# Substitutions in a nanobody directed at a Eubacterium papain-like cysteine protease family protein

The target is a papain-like cysteine protease family protein from Eubacterium.

Target sequence: MNKKIDYIIKGINIKNDTNSGTISCEIADKATYTPEFLNTASNVVVCGLFNQQGQGKYGLCWAASVATIVNYRNGTAYTAKNVADRMGIEYNTGGTLENASLALNLYGVMYKAIYNQISWTLVKKNIDQKIPIYVAATSSGNGHAVACFGYKVNNQKKYVYFWNPGTQSTSIVLYKTAGTTFSYNNSVWTWKYTAARNG

Starting nanobody, numbered sequentially along the chain: QVQLQESGGGLVQAGGSLRLSCAASGNTSSIKARGWYRQAPGKEREFVAAIYSGDYTKYADSVKGRFTISRDNAKNTVYLQMNSLKPEDTAVYYCASTPYDYWGQGTQVTVSS

A model of the two together, with the target as the first chain:
Amino acid sequence: MNKKIDYIIKGINIKNDTNSGTISCEIADKATYTPEFLNTASNVVVCGLFNQQGQGKYGLCWAASVATIVNYRNGTAYTAKNVADRMGIEYNTGGTLENASLALNLYGVMYKAIYNQISWTLVKKNIDQKIPIYVAATSSGNGHAVACFGYKVNNQKKYVYFWNPGTQSTSIVLYKTAGTTFSYNNSVWTWKYTAARNG
Amino acid sequence: QVQLQESGGGLVQAGGSLRLSCAASGNTSSIKARGWYRQAPGKEREFVAAIYSGDYTKYADSVKGRFTISRDNAKNTVYLQMNSLKPEDTAVYYCASTPYDYWGQGTQVTVSS
Repeated sequence: MNKKIDYIIKGINIKNDTNSGTISCEIADKATYTPEFLNTASNVVVCGLFNQQGQGKYGLCWAASVATIVNYRNGTAYTAKNVADRMGIEYNTGGTLENASLALNLYGVMYKAIYNQISWTLVKKNIDQKIPIYVAATSSGNGHAVACFGYKVNNQKKYVYFWNPGTQSTSIVLYKTAGTTFSYNNSVWTWKYTAARNG
Repeated sequence: QVQLQESGGGLVQAGGSLRLSCAASGNTSSIKARGWYRQAPGKEREFVAAIYSGDYTKYADSVKGRFTISRDNAKNTVYLQMNSLKPEDTAVYYCASTPYDYWGQGTQVTVSS
């Protein structure tokens, strides 16, 4: 039964020109990964030289997250628009997990679509090999995509590092097996689907 | 594997210039991009500049207009031209590559007033 595709993983425009585009996500820790800093602490693993892409004022979170991953893996400078154009997808229609997985594969990085959050073991396996993870999150029927590029373990708590193309910033988020959540645009988003090399 | 070797560091007066080099050896076909980080005493290691495919470049705000990154693919070498140096540019400069985040051993740059 493959008709329950991720119905729509849309980029949510962070712009509501009145207020909502300026509200930042609150997380347990402020990210220390700027300006593209490489943390050398033994309990932190991150992908470095990360050429992050923002989604702009478009529904391009999926494409920006793809571009960010491809740019790290291949040393390129693609934009969210470049990815959407390559896929023939309009800038505001959003992209599915399958669109993102296909785009990643067309750029040669060979990711698999996974219709769940992945386990901590798989988070570590991908990130220890310096392979970022595409994350699709949902809130009340809306979708948002981020790129997981690192993790931290502190006092037995497990954290993931997300690049959020909507805020153009890094979030450090407590990983939970029952569903990792983060705040964005006055909503709580839950990690629902994944594209990963190792899955 | 990949080895990165920095050179060109040294002591220079404020307002002066230096050019750093990062030569790559080993499995250099695995290198997709290279860049520079620096670490001053008592501070965290910070991004300086990187060069990507198609000669797209990225710079930290603190060095824009003063530093230029470039490469010579025939020599597998990336350069950082540092002009108008200031005492706050004093640091160990590290070459790094992506993916897999290979690092050089660092080269000291000291800018005296």

All structures and binding outcomes described here are computed, and none has been measured.

## 1. S to D at position 29

Binder S29, in CDR1, has no stable contact with the target. Computed against the starting design, the substitution is negative for binding. The variant cannot be placed reliably on the target, and the contacts do not explain why. The starting design remains the current lead.

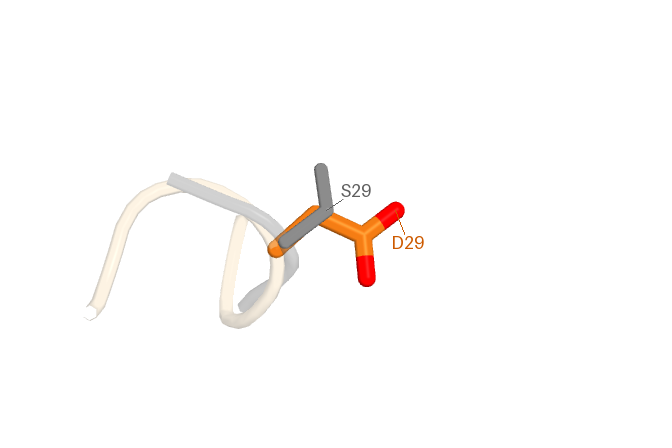
S to D at position 29, with the old side chain gray and the new one orange; target residues, blue in close-ups, are too distant to appear. The close-ups each come from a single predicted structure, whose polar contacts are dashed; the text counts only contacts that most of the models share.

## 2. S to G at position 53, T to W at 98 and Y to W at 100

In CDR2, S53 hydrogen-bonds to the backbone of target G75. In CDR3, T98 rests against target L49 and Y72 and bonds to the Y72 backbone, while the backbone of Y100 also bonds to Y72. This variant is predicted to perform far worse than the current lead and is dropped. No dependable complex emerges. Tryptophan may be too bulky at position 98, but the three effects cannot be separated.

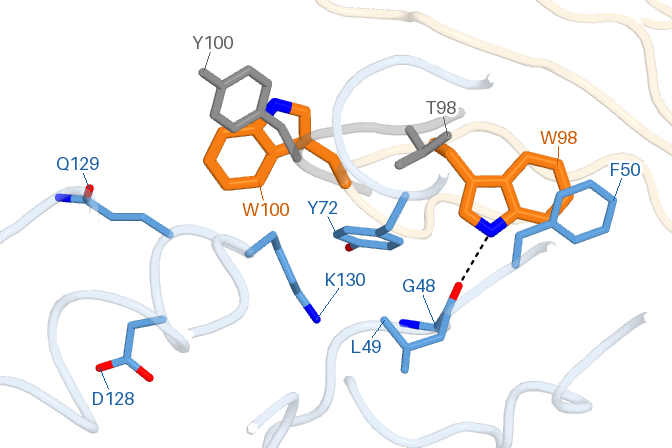
T to W at position 98 and Y to W at 100, with target L49, F50, Y72 and K130.

## 3. P to K at position 99

P99, in CDR3, lies against target Y72. Carrying lysine here, the binder is severely impaired in predicted binding relative to the current lead, so proline stays. The variant's binding mode is unresolved. Proline may both stiffen the loop and offer the tyrosine ring a compact surface that flexible, charged lysine cannot.

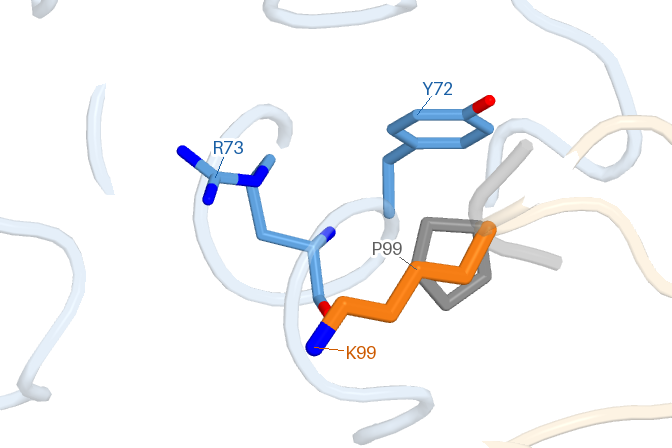
P to K at position 99, overlaid on the earlier design's pose, with target Y72 and R73.

## 4. G to R at position 35

G35, in CDR1, only grazes target L49. For modelled binding, arginine is strongly detrimental compared with the current lead, and it is rejected. The variant has no well-defined placement, possibly because a long, charged side chain finds no room where glycine sat.

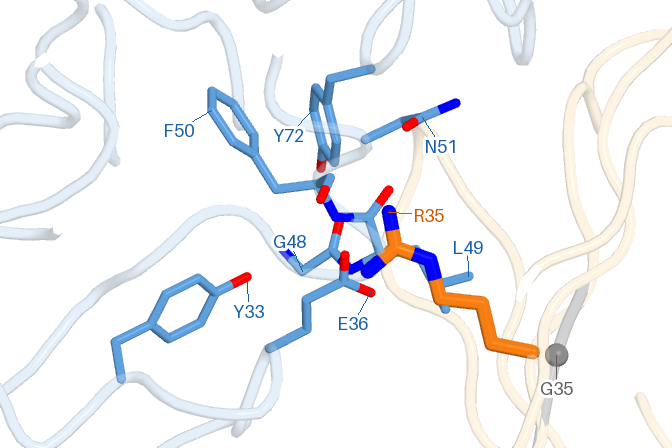
G to R at position 35, overlaid on the earlier design's pose, with target E36, L49, F50 and Y72.

## 5. S to D at position 29, S to I at 30 and Y to F at 52

Neither CDR1 serine contacts the target consistently, whereas Y52, in CDR2, meets target N51, G75 and T76. The complex is predicted to be tighter than with the current lead, and all three substitutions are carried forward.

The binder shifts: F52 keeps the tyrosine's partners and adds target F50, while binder P99 reaches target R73. D29 and I30 make no lasting contact. Removing the hydroxyl may let the ring settle against nonpolar F50, although no variant isolates this change. The aspartate that was unfavorable alone is tolerated in this combination.

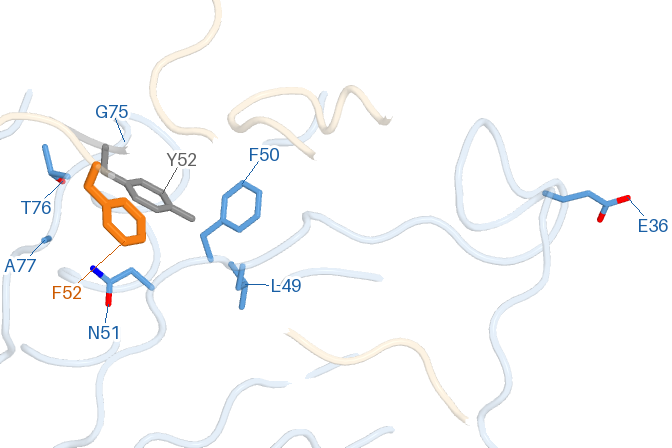
Y to F at position 52, with target F50, N51, G75 and T76.

## 6. F to T at position 52

Binder F52 touches target F50, N51, G75 and T76. Computed against the current lead, threonine is negative for binding and is not kept. The binder moves, and T52 retains only F50 and G75. Binder A33 trades target G75 for F50, and binder S53 loses its backbone-to-backbone bond with G75. A short side chain probably cannot span this patch.

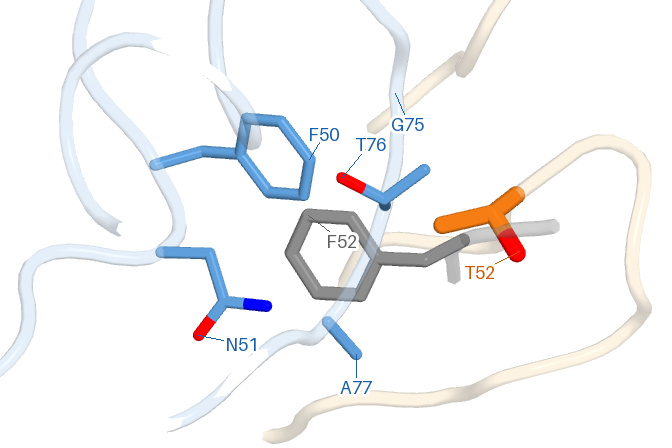
F to T at position 52, with target F50, N51, G75 and T76.

## 7. F to L at position 52

Leucine replaces the same ring, which bridges target F50 and N51 to G75 and T76. The variant performs worse than the current lead in the prediction, so F52 stays. In a shifted pose, L52 touches target F50 and A77. Binder S53 gains a hydrogen bond to the backbone of target N74, but framework R45 no longer rests on target L38. Hydrophobicity alone appears insufficient, suggesting that the flat ring matters.

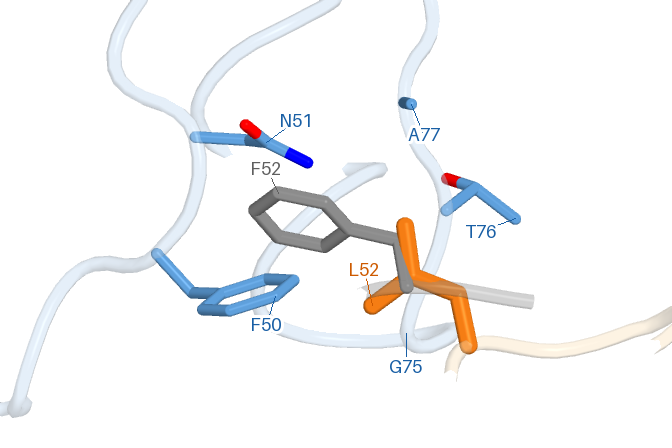
F to L at position 52, with target F50, N51, G75 and A77.

## 8. G to Y at position 35, A to E at 96 and S to A at 97

A96, in CDR3, sits against target F50, which binder G35 and S97 only brush. With these substitutions, the binder is greatly impaired in computed binding relative to the current lead, and none is retained. No reliable pose results. Bulk at 35 or charge at 96 could disturb the fit around F50, but neither is tested alone.

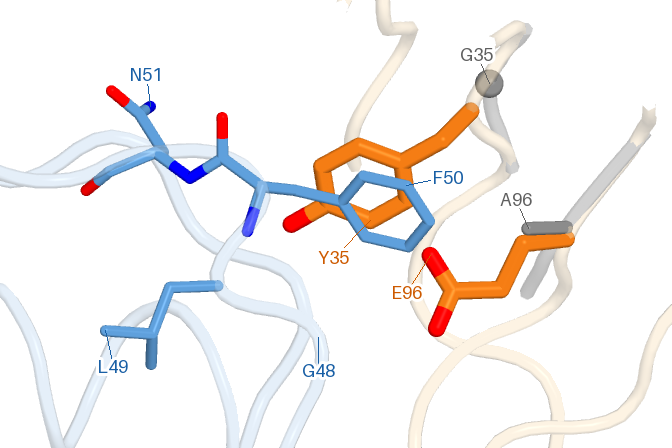
G to Y at position 35 and A to E at 96, overlaid on the earlier design's pose, with target G48, L49, F50 and N51.

## 9. Y to H at position 56

Y56, in CDR2, leans on target A77. For predicted binding, histidine is beneficial, and this variant becomes the current lead. H56 still touches A77, so a smaller, more polar ring appears sufficient. The unchanged contact does not explain the gain.

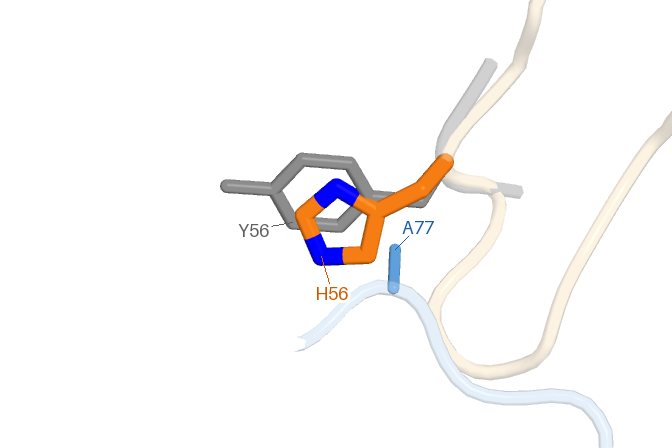
Y to H at position 56, with target A77.

## 10. K to N at position 58

K58, in CDR2, hydrogen-bonds to the backbone of target F50. The complex is expected to be much looser than with the current lead, and lysine is retained. N58 bonds to target N51 instead, and binder F52 gains target A77. These contacts apparently cannot replace lysine's long reach to the backbone, or perhaps its positive charge.

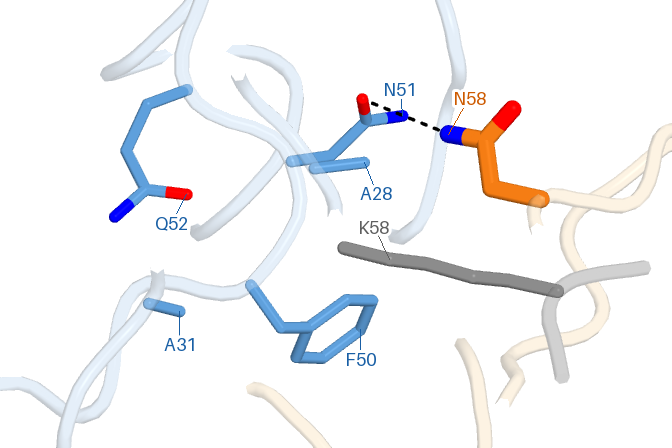
K to N at position 58, with target F50, N51 and Q52.

## 11. F to N at position 52

Binder F52 covers target F50, N51, G75 and T76. Computed against the current lead, asparagine is strongly negative for binding and is discarded. The model finds no convincing arrangement. Like threonine and leucine, asparagine lacks an aromatic ring, and its polar amide probably suits F50 poorly.

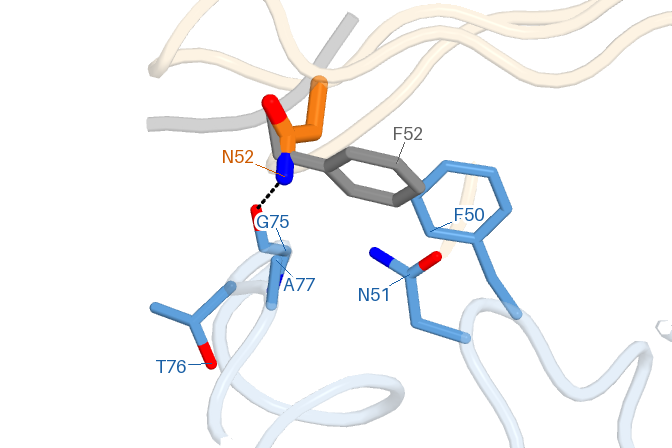
F to N at position 52, with target F50, N51, G75 and T76.

## 12. S to Y at position 97

S97, in CDR3, makes marginal contact with target F50. The variant is modelled as performing far worse than the current lead, so serine stays. Y97 merely skims target L49. Binder T98 loses target F50, and binder Y100 loses both its backbone bond to target Y72 and its contact with target K130. The large ring likely displaces its loop neighbors.

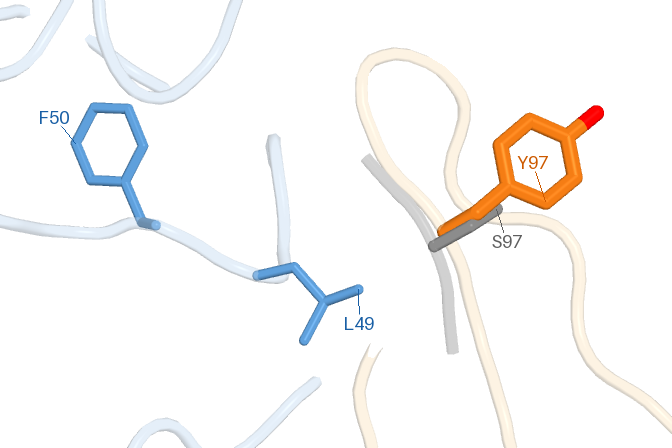
S to Y at position 97, with target L49 and F50.

## 13. F to V at position 52, S to A at 53 and D to F at 101

Binder F52 contacts target F50, N51, G75 and T76, and binder S53 pairs backbones with G75. D101, in CDR3, touches target C47, hydrogen-bonds to target Y72 and the G48 backbone, and forms a salt bridge with target K130. Carrying all three substitutions, the binder is heavily impaired in predicted binding, and the current lead stands. Its position on the target is uncertain. Losing the aspartate's polar network or the ring at 52 could each contribute.

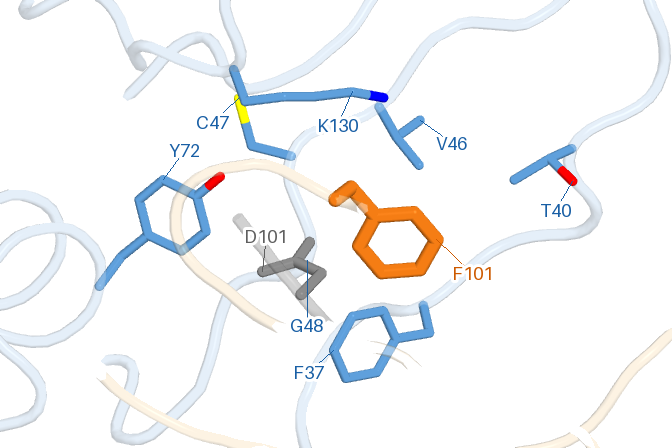
D to F at position 101, with target C47, G48, Y72 and K130.

## 14. H to N at position 56, Y to F at 100 and D to L at 101

Binder H56 touches target A77, while binder Y100 meets target K130 and bonds through its backbone to Y72. Binder D101 engages target C47, G48, Y72 and K130. For computed binding, the combination is highly detrimental relative to the current lead and is set aside. No trustworthy complex is obtained. Leucine cannot reproduce the aspartate's hydrogen bonds or salt bridge, a plausible cause, though the accompanying substitutions again prevent attribution.

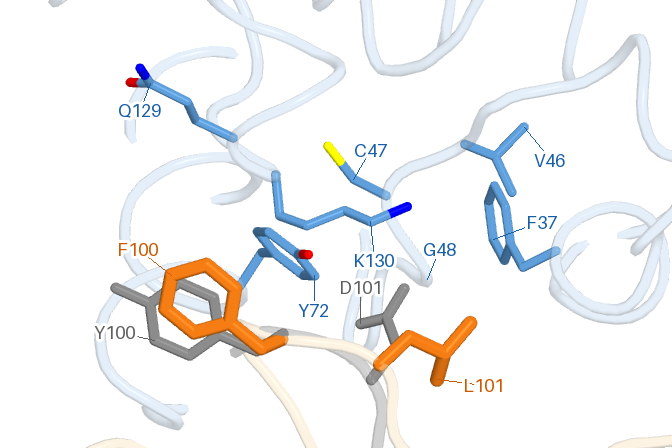
D to L at position 101 and Y to F at 100, with target C47, G48, Y72 and K130.

## 15. T to S at position 98

Binder T98 lies against target F50 and Y72 and hydrogen-bonds to the Y72 backbone. The complex is predicted to be tighter than with the current lead, and serine is adopted. S98 preserves these interactions. Binder E44 gains target F37, and binder F47 and A50 gain target F50, while binder A33 loses target G75. Removing a methyl group while keeping the hydroxyl may let the binder seat more closely.

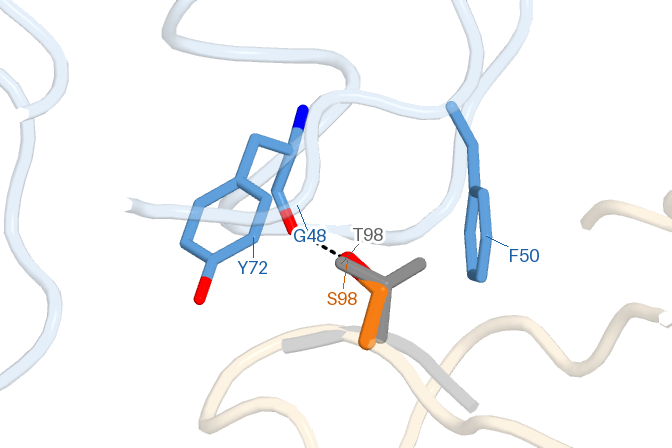
T to S at position 98, with target G48, F50 and Y72.

## The resulting design and what the predictions favor

The best design carries D29, I30, F52, H56 and S98, and its predicted binding is far better than that of the starting nanobody.

Final sequence: QVQLQESGGGLVQAGGSLRLSCAASGNTDIIKARGWYRQAPGKEREFVAAIFSGDHTKYADSVKGRFTISRDNAKNTVYLQMNSLKPEDTAVYYCASSPYDYWGQGTQVTVSS

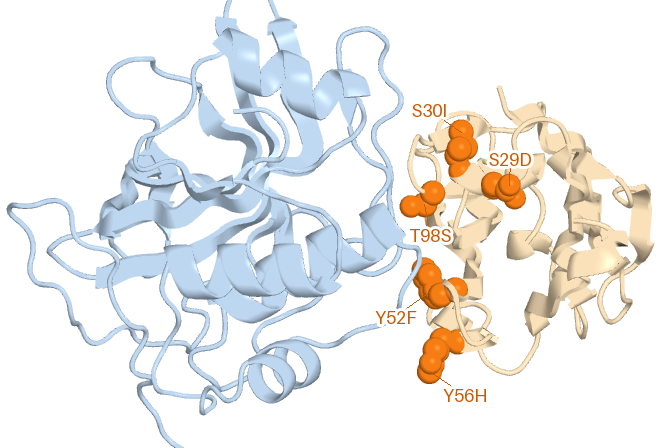
The final complex, with the target pale blue, the binder pale orange and side chains that differ from the start as orange spheres.

The predictions favor a binder that surrounds target F50 and hydrogen-bonds to nearby backbone. In CDR2, they prefer phenylalanine at 52 over threonine, leucine or asparagine, histidine at 56 over tyrosine, and lysine at 58 over asparagine, with S53 bonding to target G75. In CDR3, they favor a small hydroxyl side chain at 98 and proline at 99, both against target Y72. An aspartate at 101 facing target K130 also appears important, although it is never changed alone. Framework Y37, E44 through F47, and W103 extend the modelled interface across target E36 to L38, but are untested.

The predictions argue against bulk at binder positions 35 and 97 and against losing the ring at 52. Less certainly, because the evidence comes from combined substitutions, they disfavor charge at 96, a large residue at 98 and a hydrophobic one at 101.